Nanobody binding to a bacterial polyketide cyclase

The target is a bacterial polyketide cyclase: MNDIISANKAIVRDFLETAINQGNFDGAAIHFGPRYVQHNPMIGDGVEGIRKHLSELRRQFPELKAEVKRIAADGDLVVAHVHARRSPADPGLAIVDIFRLEDGKLVEHWEVRQSVPDAAVHGNGMF

The starting nanobody, numbered sequentially along its chain: QVQLQESGGGLVQPGGSLRLSCAASGTTFWFYAMGWYRQAPGKERELVASITLAGDTKYAESVEGRFTISRDNVKNTLYLQMNSLKPEDTAMYYCRDFETNSWGQGTQVTVSS

Co-folded model of the target and the binder:
């Protein structure tokens, strides 16, 4: 159980690093299962849907970075709290990515997003 | 905190063309998907066209083949090219950012002889 949970978290970290930070979708694609079910209504279904989306993001924002701030797992789900920025000066988005894994492969994805505001009522930061 | 501003509406004869623009601004804007809506008097606001960041488009059946949605992700501007305009296209046209659920103030399109 702990070994599988740790491996699944490592797979999600590696996927986010390879696909987004390195812009290497083909290298990251080894992590996909036989199917990949997408629940973000603005991204196409399947591996090709996420490929097309990330390719356009990288083309438009070649300095795009996703920094994992926290990662947790419960059963076959991995939850990553991510700060995504289009460039170093971009305040960015706070994203929670939820992945389901089967046999160490990514098979399903949900996400929620929140814009990082330019003002806050406290000094703790958003992350 | 997205601000949306439409322009390009006006009075045009049937068969004519107009190009609408929607300028988007604000702090932290990630315009993943955007769309054009229209509202004729006494009618509900209806989706005319939408476009994702990746460029995937959808159109209302009533405008397909005549209208083209496009976006310039560098300028943060959404466009609607409207060709072969008909009197039933007369409406207030609004742009919408689906991420923030923000709307512009609208631009009037009137098609009449």
């Amino acid at each position: 159980m702990n070994d599988i949970i740790s491996a699944n978290k490592a797979i999600v970290r590696d996927f986010l690093e390879t696909a987004i930070n390195q812009g290497n979708f083909d290298g990251a694609a080894i992590h996909f299962g036989p199917r990949y079910v997408q629940h973000n209504p603005m991204i196409g279904d399947g591996v090709e849907g996420i490929r097309k989306h990330l390719s356009e993001l990288r083309r438009q924002f070649p300095e795009l970075k996703a920094e994992v701030k926290r990662i947790a797992a419960d059963g076959d789900l991995v939850v990553a709290h991510v700060h995504a920025r289009r460039s170093p000066a971009d305040p960015g988005l706070a994203i929670v990515d939820i992945f389901r894994l089967e046999d160490g492969k990514l098979v399903e994805h949900w996400e929620v997003r929140q814009s990082v505001p330019d003002a806050a009522v406290h000094g703790n930061g958003m992350f | 905190q997205v601000q949306l501003q439409e322009s390009g509406g006006g009075l045009v004869q049937p068969g004519g063309s107009l190009r609408l623009s929607c300028a988007a601004s604000g702090t932290t804007f990630w315009f993943y998907a955007m769309g054009w809506y229209r509202q004729a008097p006494g009618k509900e606001r209806e989706l005319v066209a939408s476009i994702t960041l990746a460029g995937d488009t959808k159109y209302a059946e009533s405008v397909e083949g005549r209208f083209t949605i496009s976006r310039d992700n560098v300028k943060n501007t959404l466009y609607l090219q409207m060709n072969s305009l008909k009197p039933e296209d007369t409406a207030m046209y609004y742009c919408r950012d689906f991420e923030t659920n923000s709307w512009g103030q609208g631009t009037q399109v009137t098609v009449s002889s």

All structures and changes in binding here come from computation, not measurement.

Round 1. The variant with lysine in place of binder Ala54 and glutamate in place of Asp56 is predicted to bind far less tightly than the starting design. Originally, both CDR2 residues meet target Lys52, the alanine by packing and the aspartate through a salt bridge. The variant cannot be placed reliably on the target. Repulsion between the two lysines is plausible, but neither substitution is tested alone, and both are dropped.

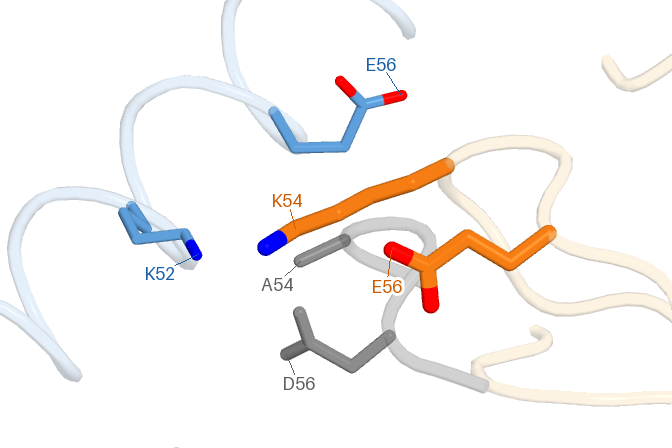
Lysine and glutamate in place of binder Ala54 and Asp56, near target Lys52 and Glu56, with old side chains gray, new ones orange and target residues blue. Each close-up shows one of several predicted models, with close polar atoms joined by dashes; the text goes by what most predictions agree on, which may be fewer bonds.

Round 2. Predicted binding with aspartate in place of binder Glu99, in CDR3, holds about level. Both acids form a salt bridge with target Arg113, so the pairing appears to tolerate a side chain one carbon shorter. Glu99 stays.

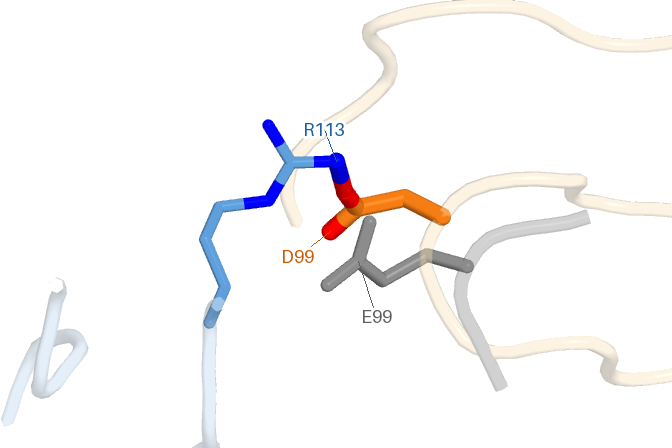
Aspartate in place of binder Glu99, beside target Arg113.

Round 3. Methionine in place of binder Glu99 is expected to make the nanobody a looser binder than the running best. Methionine rests against target Leu93 but gives up the salt bridge to Arg113. The hydrophobic contact apparently does not repay the lost charge pairing, and the substitution is dropped.

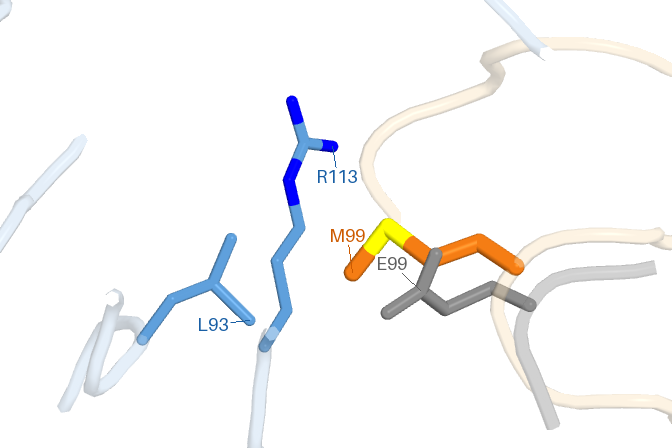
Methionine in place of binder Glu99, with target Leu93 and Arg113.

Round 4. With leucine installed in place of binder Tyr32, in CDR1, the nanobody is predicted to be a superior binder. Tyrosine lies against target Arg113, whereas leucine meets target Met42 and His53. Binder Glu99 also gains packing against Met42 and Arg113. A compact, branched hydrocarbon may fit this partly hydrophobic patch more comfortably than a flat ring. Leu32 is carried forward.

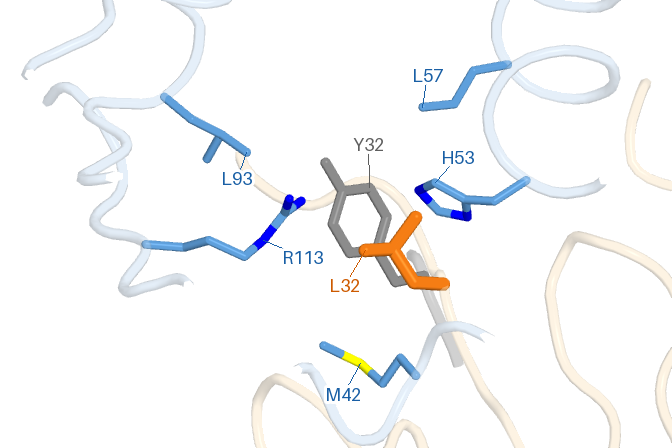
Leucine in place of binder Tyr32, with target Met42, His53, Leu57, Leu93 and Arg113.

Round 5. Taken together, serine in place of binder Phe29 and valine in place of Thr52 give tighter predicted binding than the running best. Position 29, in CDR1, only grazes target Arg86 with either residue. In CDR2, valine packs against target Met42, which threonine merely brushes. Binder Trp30 also gains contact with target Arg85, and binder Leu32 with Arg113, while binder Glu99 stops packing against Arg113 but keeps its salt bridge. Trading a hydroxyl for a methyl plausibly suits the methionine, though neither substitution can be credited alone. Both are kept.

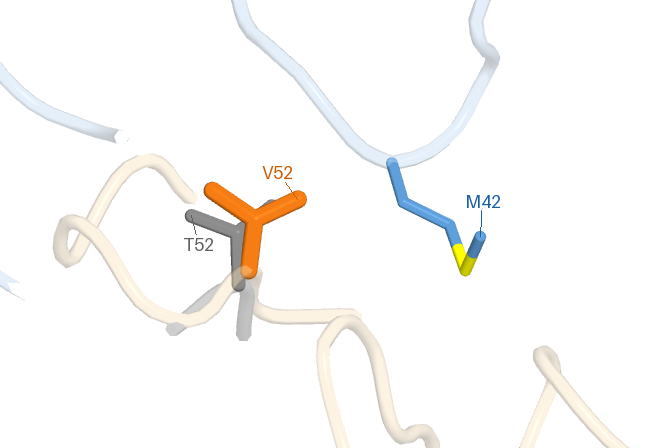
Valine in place of binder Thr52, beside target Met42.

Round 6. Computed binding with leucine in place of binder Asn101 is essentially unchanged. Neither side chain at this CDR3 position makes lasting contact with the target, which probably explains the indifference, although binder Leu32 does lose touch with target Arg113. Asn101 stays.

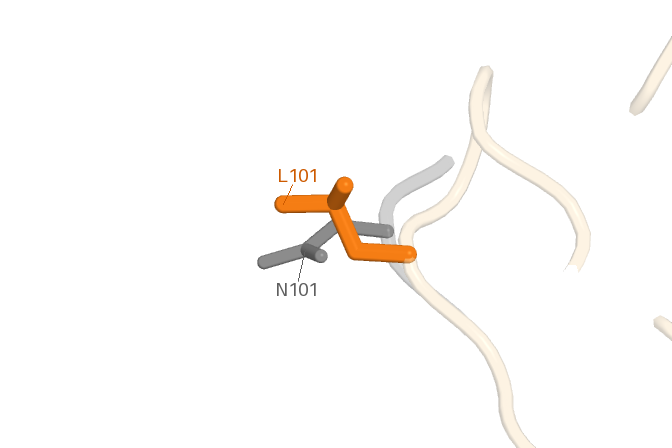
Leucine in place of binder Asn101, with no target residue near enough to draw.

Round 7. Alanine in place of binder Leu32 is predicted to loosen binding relative to the running best. Leucine spans target Met42, His53 and Arg113, while alanine reaches only Met42. Binder Trp30 also loses its contact with target Arg85. A lone methyl seems too small to fill this space, and Leu32 is retained.

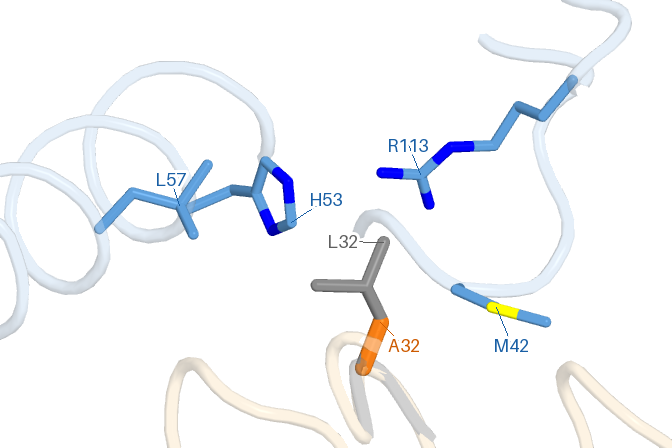
Alanine in place of binder Leu32, with target Met42, His53, Leu57 and Arg113.

Round 8. With asparagine in place of binder Thr28 and isoleucine in place of Glu99, the nanobody is expected to prove a far inferior binder. In CDR1, threonine skims target Ser115, and asparagine adds only faint contacts with Arg86 and Val116. Isoleucine keeps the packing against target Met42 but cannot form the salt bridge to Arg113, and binder Leu32 comes away from Met42, His53 and Arg113. Losing the acid probably contributes, as in round 3, but the two substitutions cannot be separated here. Neither is kept.

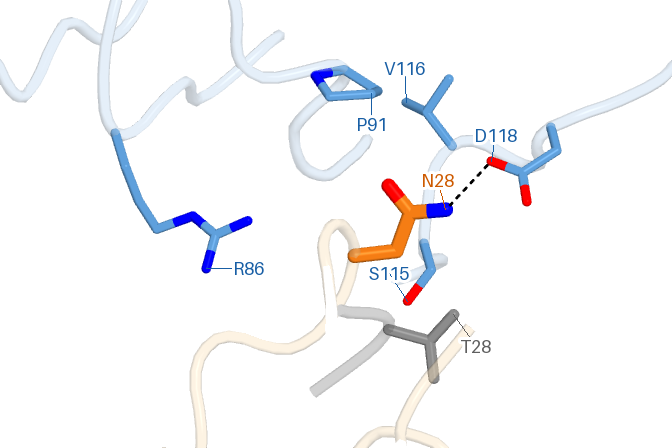
Asparagine in place of binder Thr28, with target Arg86, Pro91, Ser115, Val116 and Asp118.

Round 9. Taken alone, tyrosine back in place of binder Leu32 gives a variant predicted to bind less tightly than the running best. The ring keeps leucine's contacts with target Met42, His53 and Arg113 and adds Leu57, so the contacts do not explain the decline. Leucine's advantage may lie in its shape more than in which residues it reaches, and it stays.

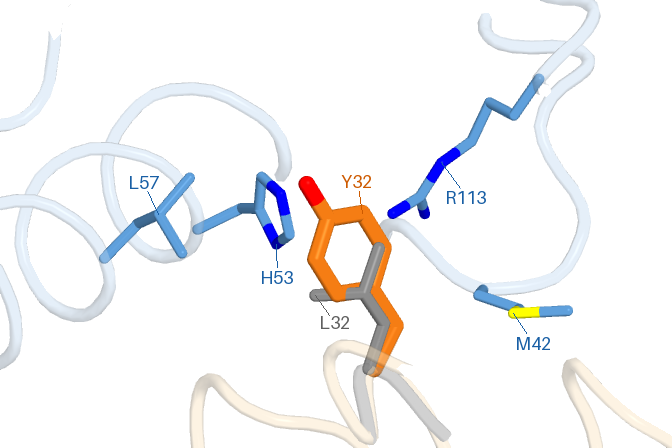
Tyrosine in place of binder Leu32, with target Met42, His53, Leu57 and Arg113.

Round 10. Modelled binding with glycine in place of binder Ala33, in CDR1, improves. Alanine packs against target Met42, whereas glycine hardly reaches it, and a backbone hydrogen bond between binder Thr27 and target Arg86 disappears. These losses do not account for a gain. Removing the methyl may ease crowding near Met42 or let the loop take a more favorable shape. Gly33 joins the running best.

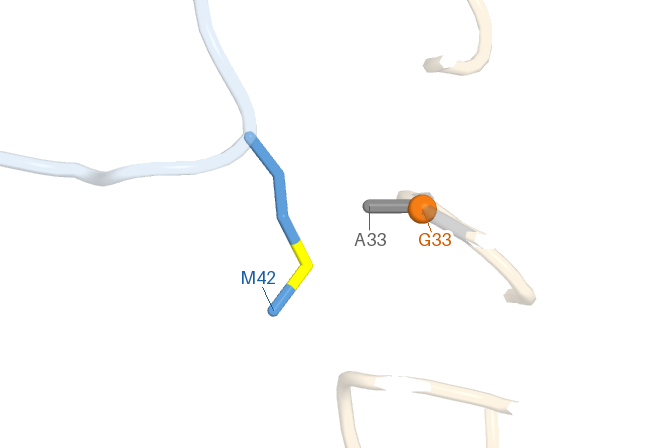
Glycine in place of binder Ala33, beside target Met42.

Round 11. Glutamine in place of binder Glu99 makes for a looser predicted binder than the running best. The salt bridge to target Arg113 gives way to glancing contacts with Leu93 and Ser115, and binder Leu32 also loses Arg113. New backbone hydrogen bonds from binder Thr27 and Ser29 to target Arg86 do not make up the difference. Because glutamine is nearly glutamate's size but neutral, the result points to charge as the useful property. Glu99 stays.

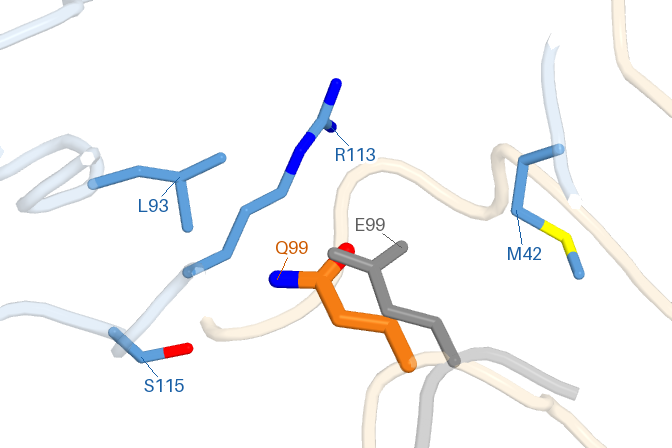
Glutamine in place of binder Glu99, with target Met42, Leu93, Arg113 and Ser115.

Round 12. With methionine installed in place of binder Thr28, the nanobody is expected to be a roughly equivalent binder. A faint contact with target Ser115 becomes packing plus a backbone hydrogen bond, and binder Thr27 regains its backbone bond to target Arg86. The cost of ordering a flexible side chain may offset these additions. Thr28 is retained.

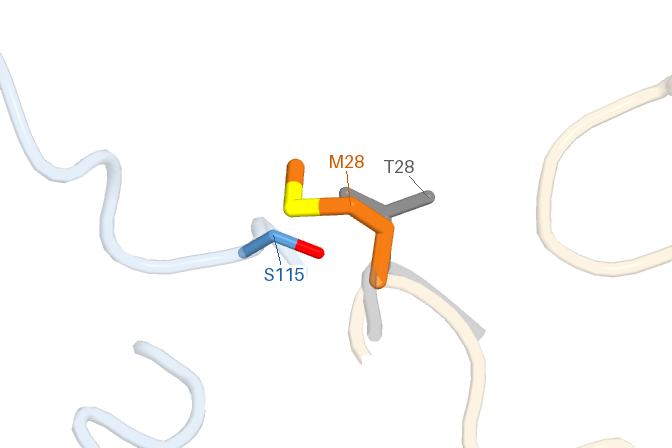
Methionine in place of binder Thr28, beside target Ser115.

Round 13. The variant with isoleucine in place of binder Leu53, in CDR2, is predicted to bind about as tightly as the running best. Leucine lies against target Glu56 and Leu57, while isoleucine keeps only Glu56, and binder Trp30 also parts from Leu57. This helical surface seems to tolerate either branching pattern despite the lost contacts. Leu53 stays.

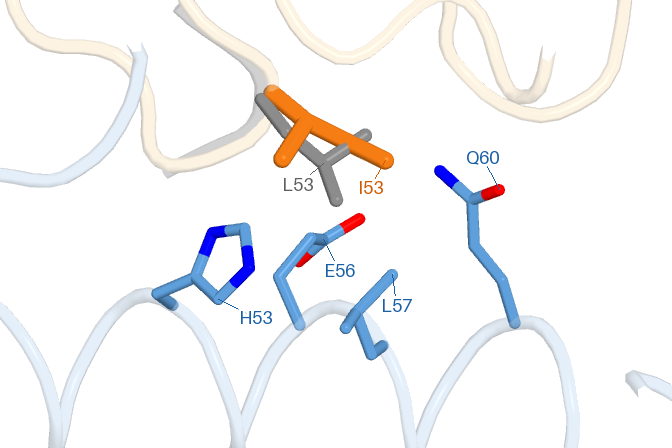
Isoleucine in place of binder Leu53, with target His53, Glu56, Leu57 and Gln60.

Round 14. Predicted binding with arginine in place of binder Leu32 worsens sharply. Arginine abandons the packing against target Met42, His53 and Arg113 for a hydrogen bond to Gln60. Neighboring binder residues shift too: Thr28 gains a backbone hydrogen bond to target Arg86, Phe31 meets target His53, and Trp30 trades target Leu57 for Gly92. A long, positive side chain is probably ill suited to a spot bordered by methionine and another arginine. The substitution is dropped.

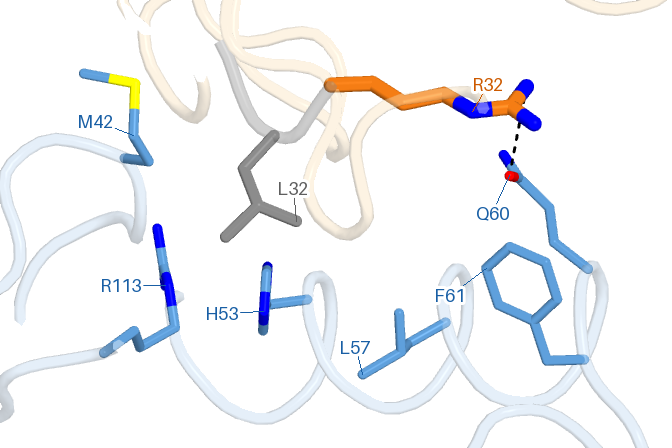
Arginine in place of binder Leu32, with target Met42, His53, Leu57, Gln60, Phe61 and Arg113.

Round 15. Tyrosines in place of both binder Trp30 and Glu99 are expected to make the nanobody a far looser binder. In the running best, the CDR1 tryptophan nestles among target Leu57, Leu64, Ala84, Arg86 and Leu93, and the glutamate pairs with Arg113. No dependable bound structure emerges for the variant. It may suffer from both a smaller ring in that largely hydrophobic cluster and the missing charge, in unknown proportions. Neither substitution is kept.

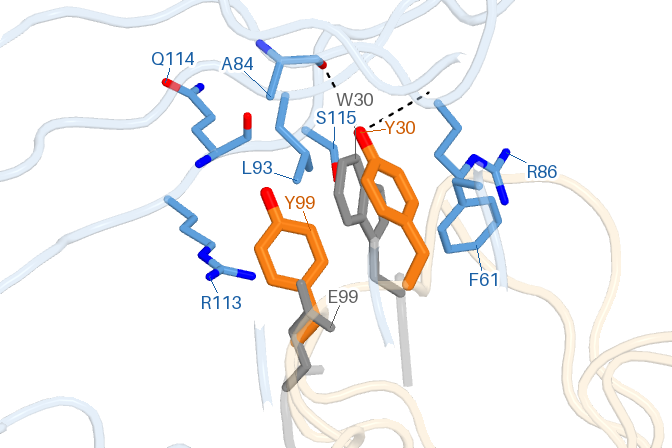
Tyrosines in place of binder Trp30 and Glu99, with target residues including Ala84, Arg86, Leu93 and Arg113.

Round 16. With tyrosine in place of binder Leu32 and serine in place of Ala54, the nanobody is modelled as an inferior binder. Tyrosine keeps leucine's contacts, adds target Leu57 and forms a hydrogen bond to Arg113. Serine sits against target Lys52 as alanine does. Given round 9, tyrosine could be enough to cause the decline, leaving serine's own effect unresolved. Both are dropped.

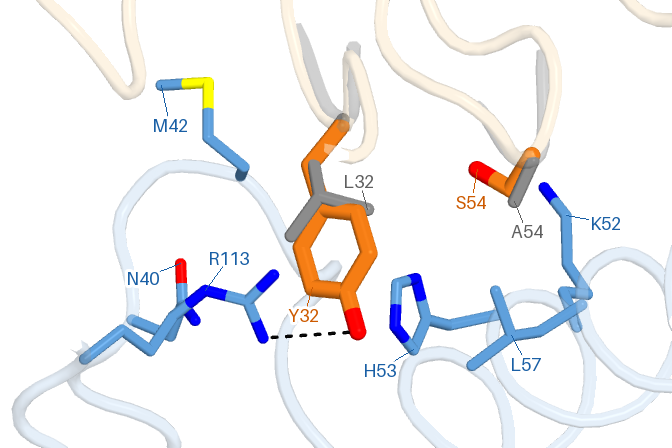
Tyrosine and serine in place of binder Leu32 and Ala54, with target residues including Met42, Lys52, His53, Leu57 and Arg113.

Round 17. The variant with tyrosines in place of binder Leu32 and Phe98 is predicted to bind less tightly than the running best. Tyr32 again adds target Leu57 to leucine's contacts, and either ring at position 98, in CDR3, leans on target Met42. The contacts offer no explanation. The result matches the other returns to Tyr32, so it says little about the added hydroxyl at 98. The running best is unchanged.

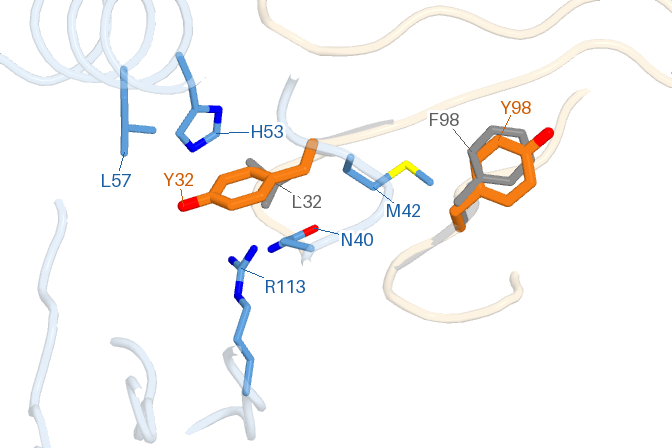
Tyrosines in place of binder Leu32 and Phe98, with target Asn40, Met42, His53, Leu57 and Arg113.

Round 18. Computed binding with isoleucine in place of binder Gly33 worsens greatly. Isoleucine packs against target Met42, which glycine only brushes, and binder Thr27 recovers its backbone hydrogen bond to target Arg86, but binder Leu32 loses target Arg113. With alanine also trailing glycine, the likely reading is that this position has little room for a side chain or needs glycine's backbone freedom. Gly33 stays.

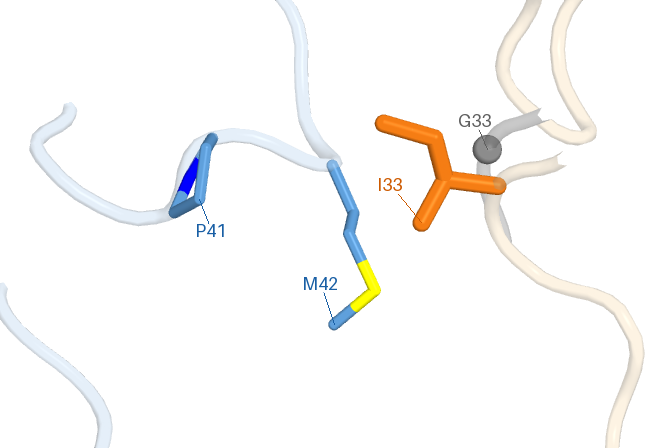
Isoleucine in place of binder Gly33, with target Pro41 and Met42.

The best design overall comes from round 10 and is predicted to bind far better than the start, with a confidently modelled interface. It carries Ser29, Leu32, Gly33 and Val52: QVQLQESGGGLVQPGGSLRLSCAASGTTSWFLGMGWYRQAPGKERELVASIVLAGDTKYAESVEGRFTISRDNVKNTLYLQMNSLKPEDTAMYYCRDFETNSWGQGTQVTVSS

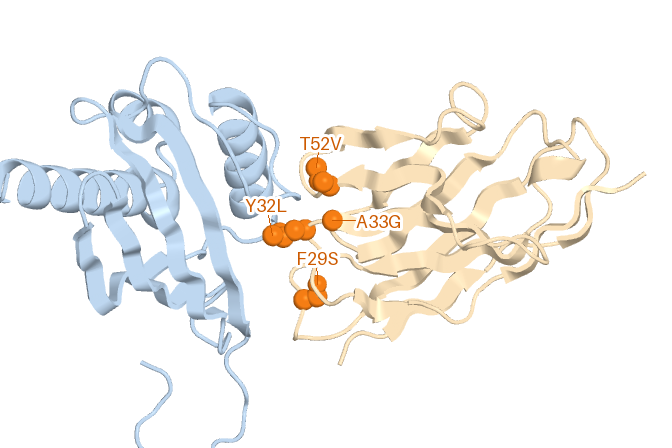
The whole final complex, with the target pale blue, the binder pale orange and the side chains that differ from the start as orange spheres.

The predictions favor a binder with closely fitted hydrophobic packing around target Met42 and a negative charge facing target Arg113. At binder position 32 they prefer leucine, set against Met42, His53 and Arg113, and at 33 they prefer glycine. Position 99 calls for an acid, with glutamate and aspartate about equal. Binder Val52 and Phe98 complete the packing around Met42, though valine's benefit is seen only together with Ser29.

The rest of the modelled interface is less directly tested. Binder Trp30 supplies a large aromatic ring to target Leu57, Leu64, Ala84, Arg86 and Leu93, and the binder's small Ala54 and acidic Asp56 face target Lys52. These are changed only in paired substitutions, all of which lose ground, so keeping them is the cautious choice. Binder position 53 accepts leucine or isoleucine, and framework Asn73, which is never varied, forms hydrogen bonds to target Glu56 and Gln60.

The predictions disfavor a neutral residue at binder position 99, bulk at 33, and alanine, tyrosine or especially arginine at 32. They give no reason to pursue extra contacts for their own sake, since Tyr32, Met28 and Ile33 each touch more of the target than their counterparts in the best design without improving predicted binding.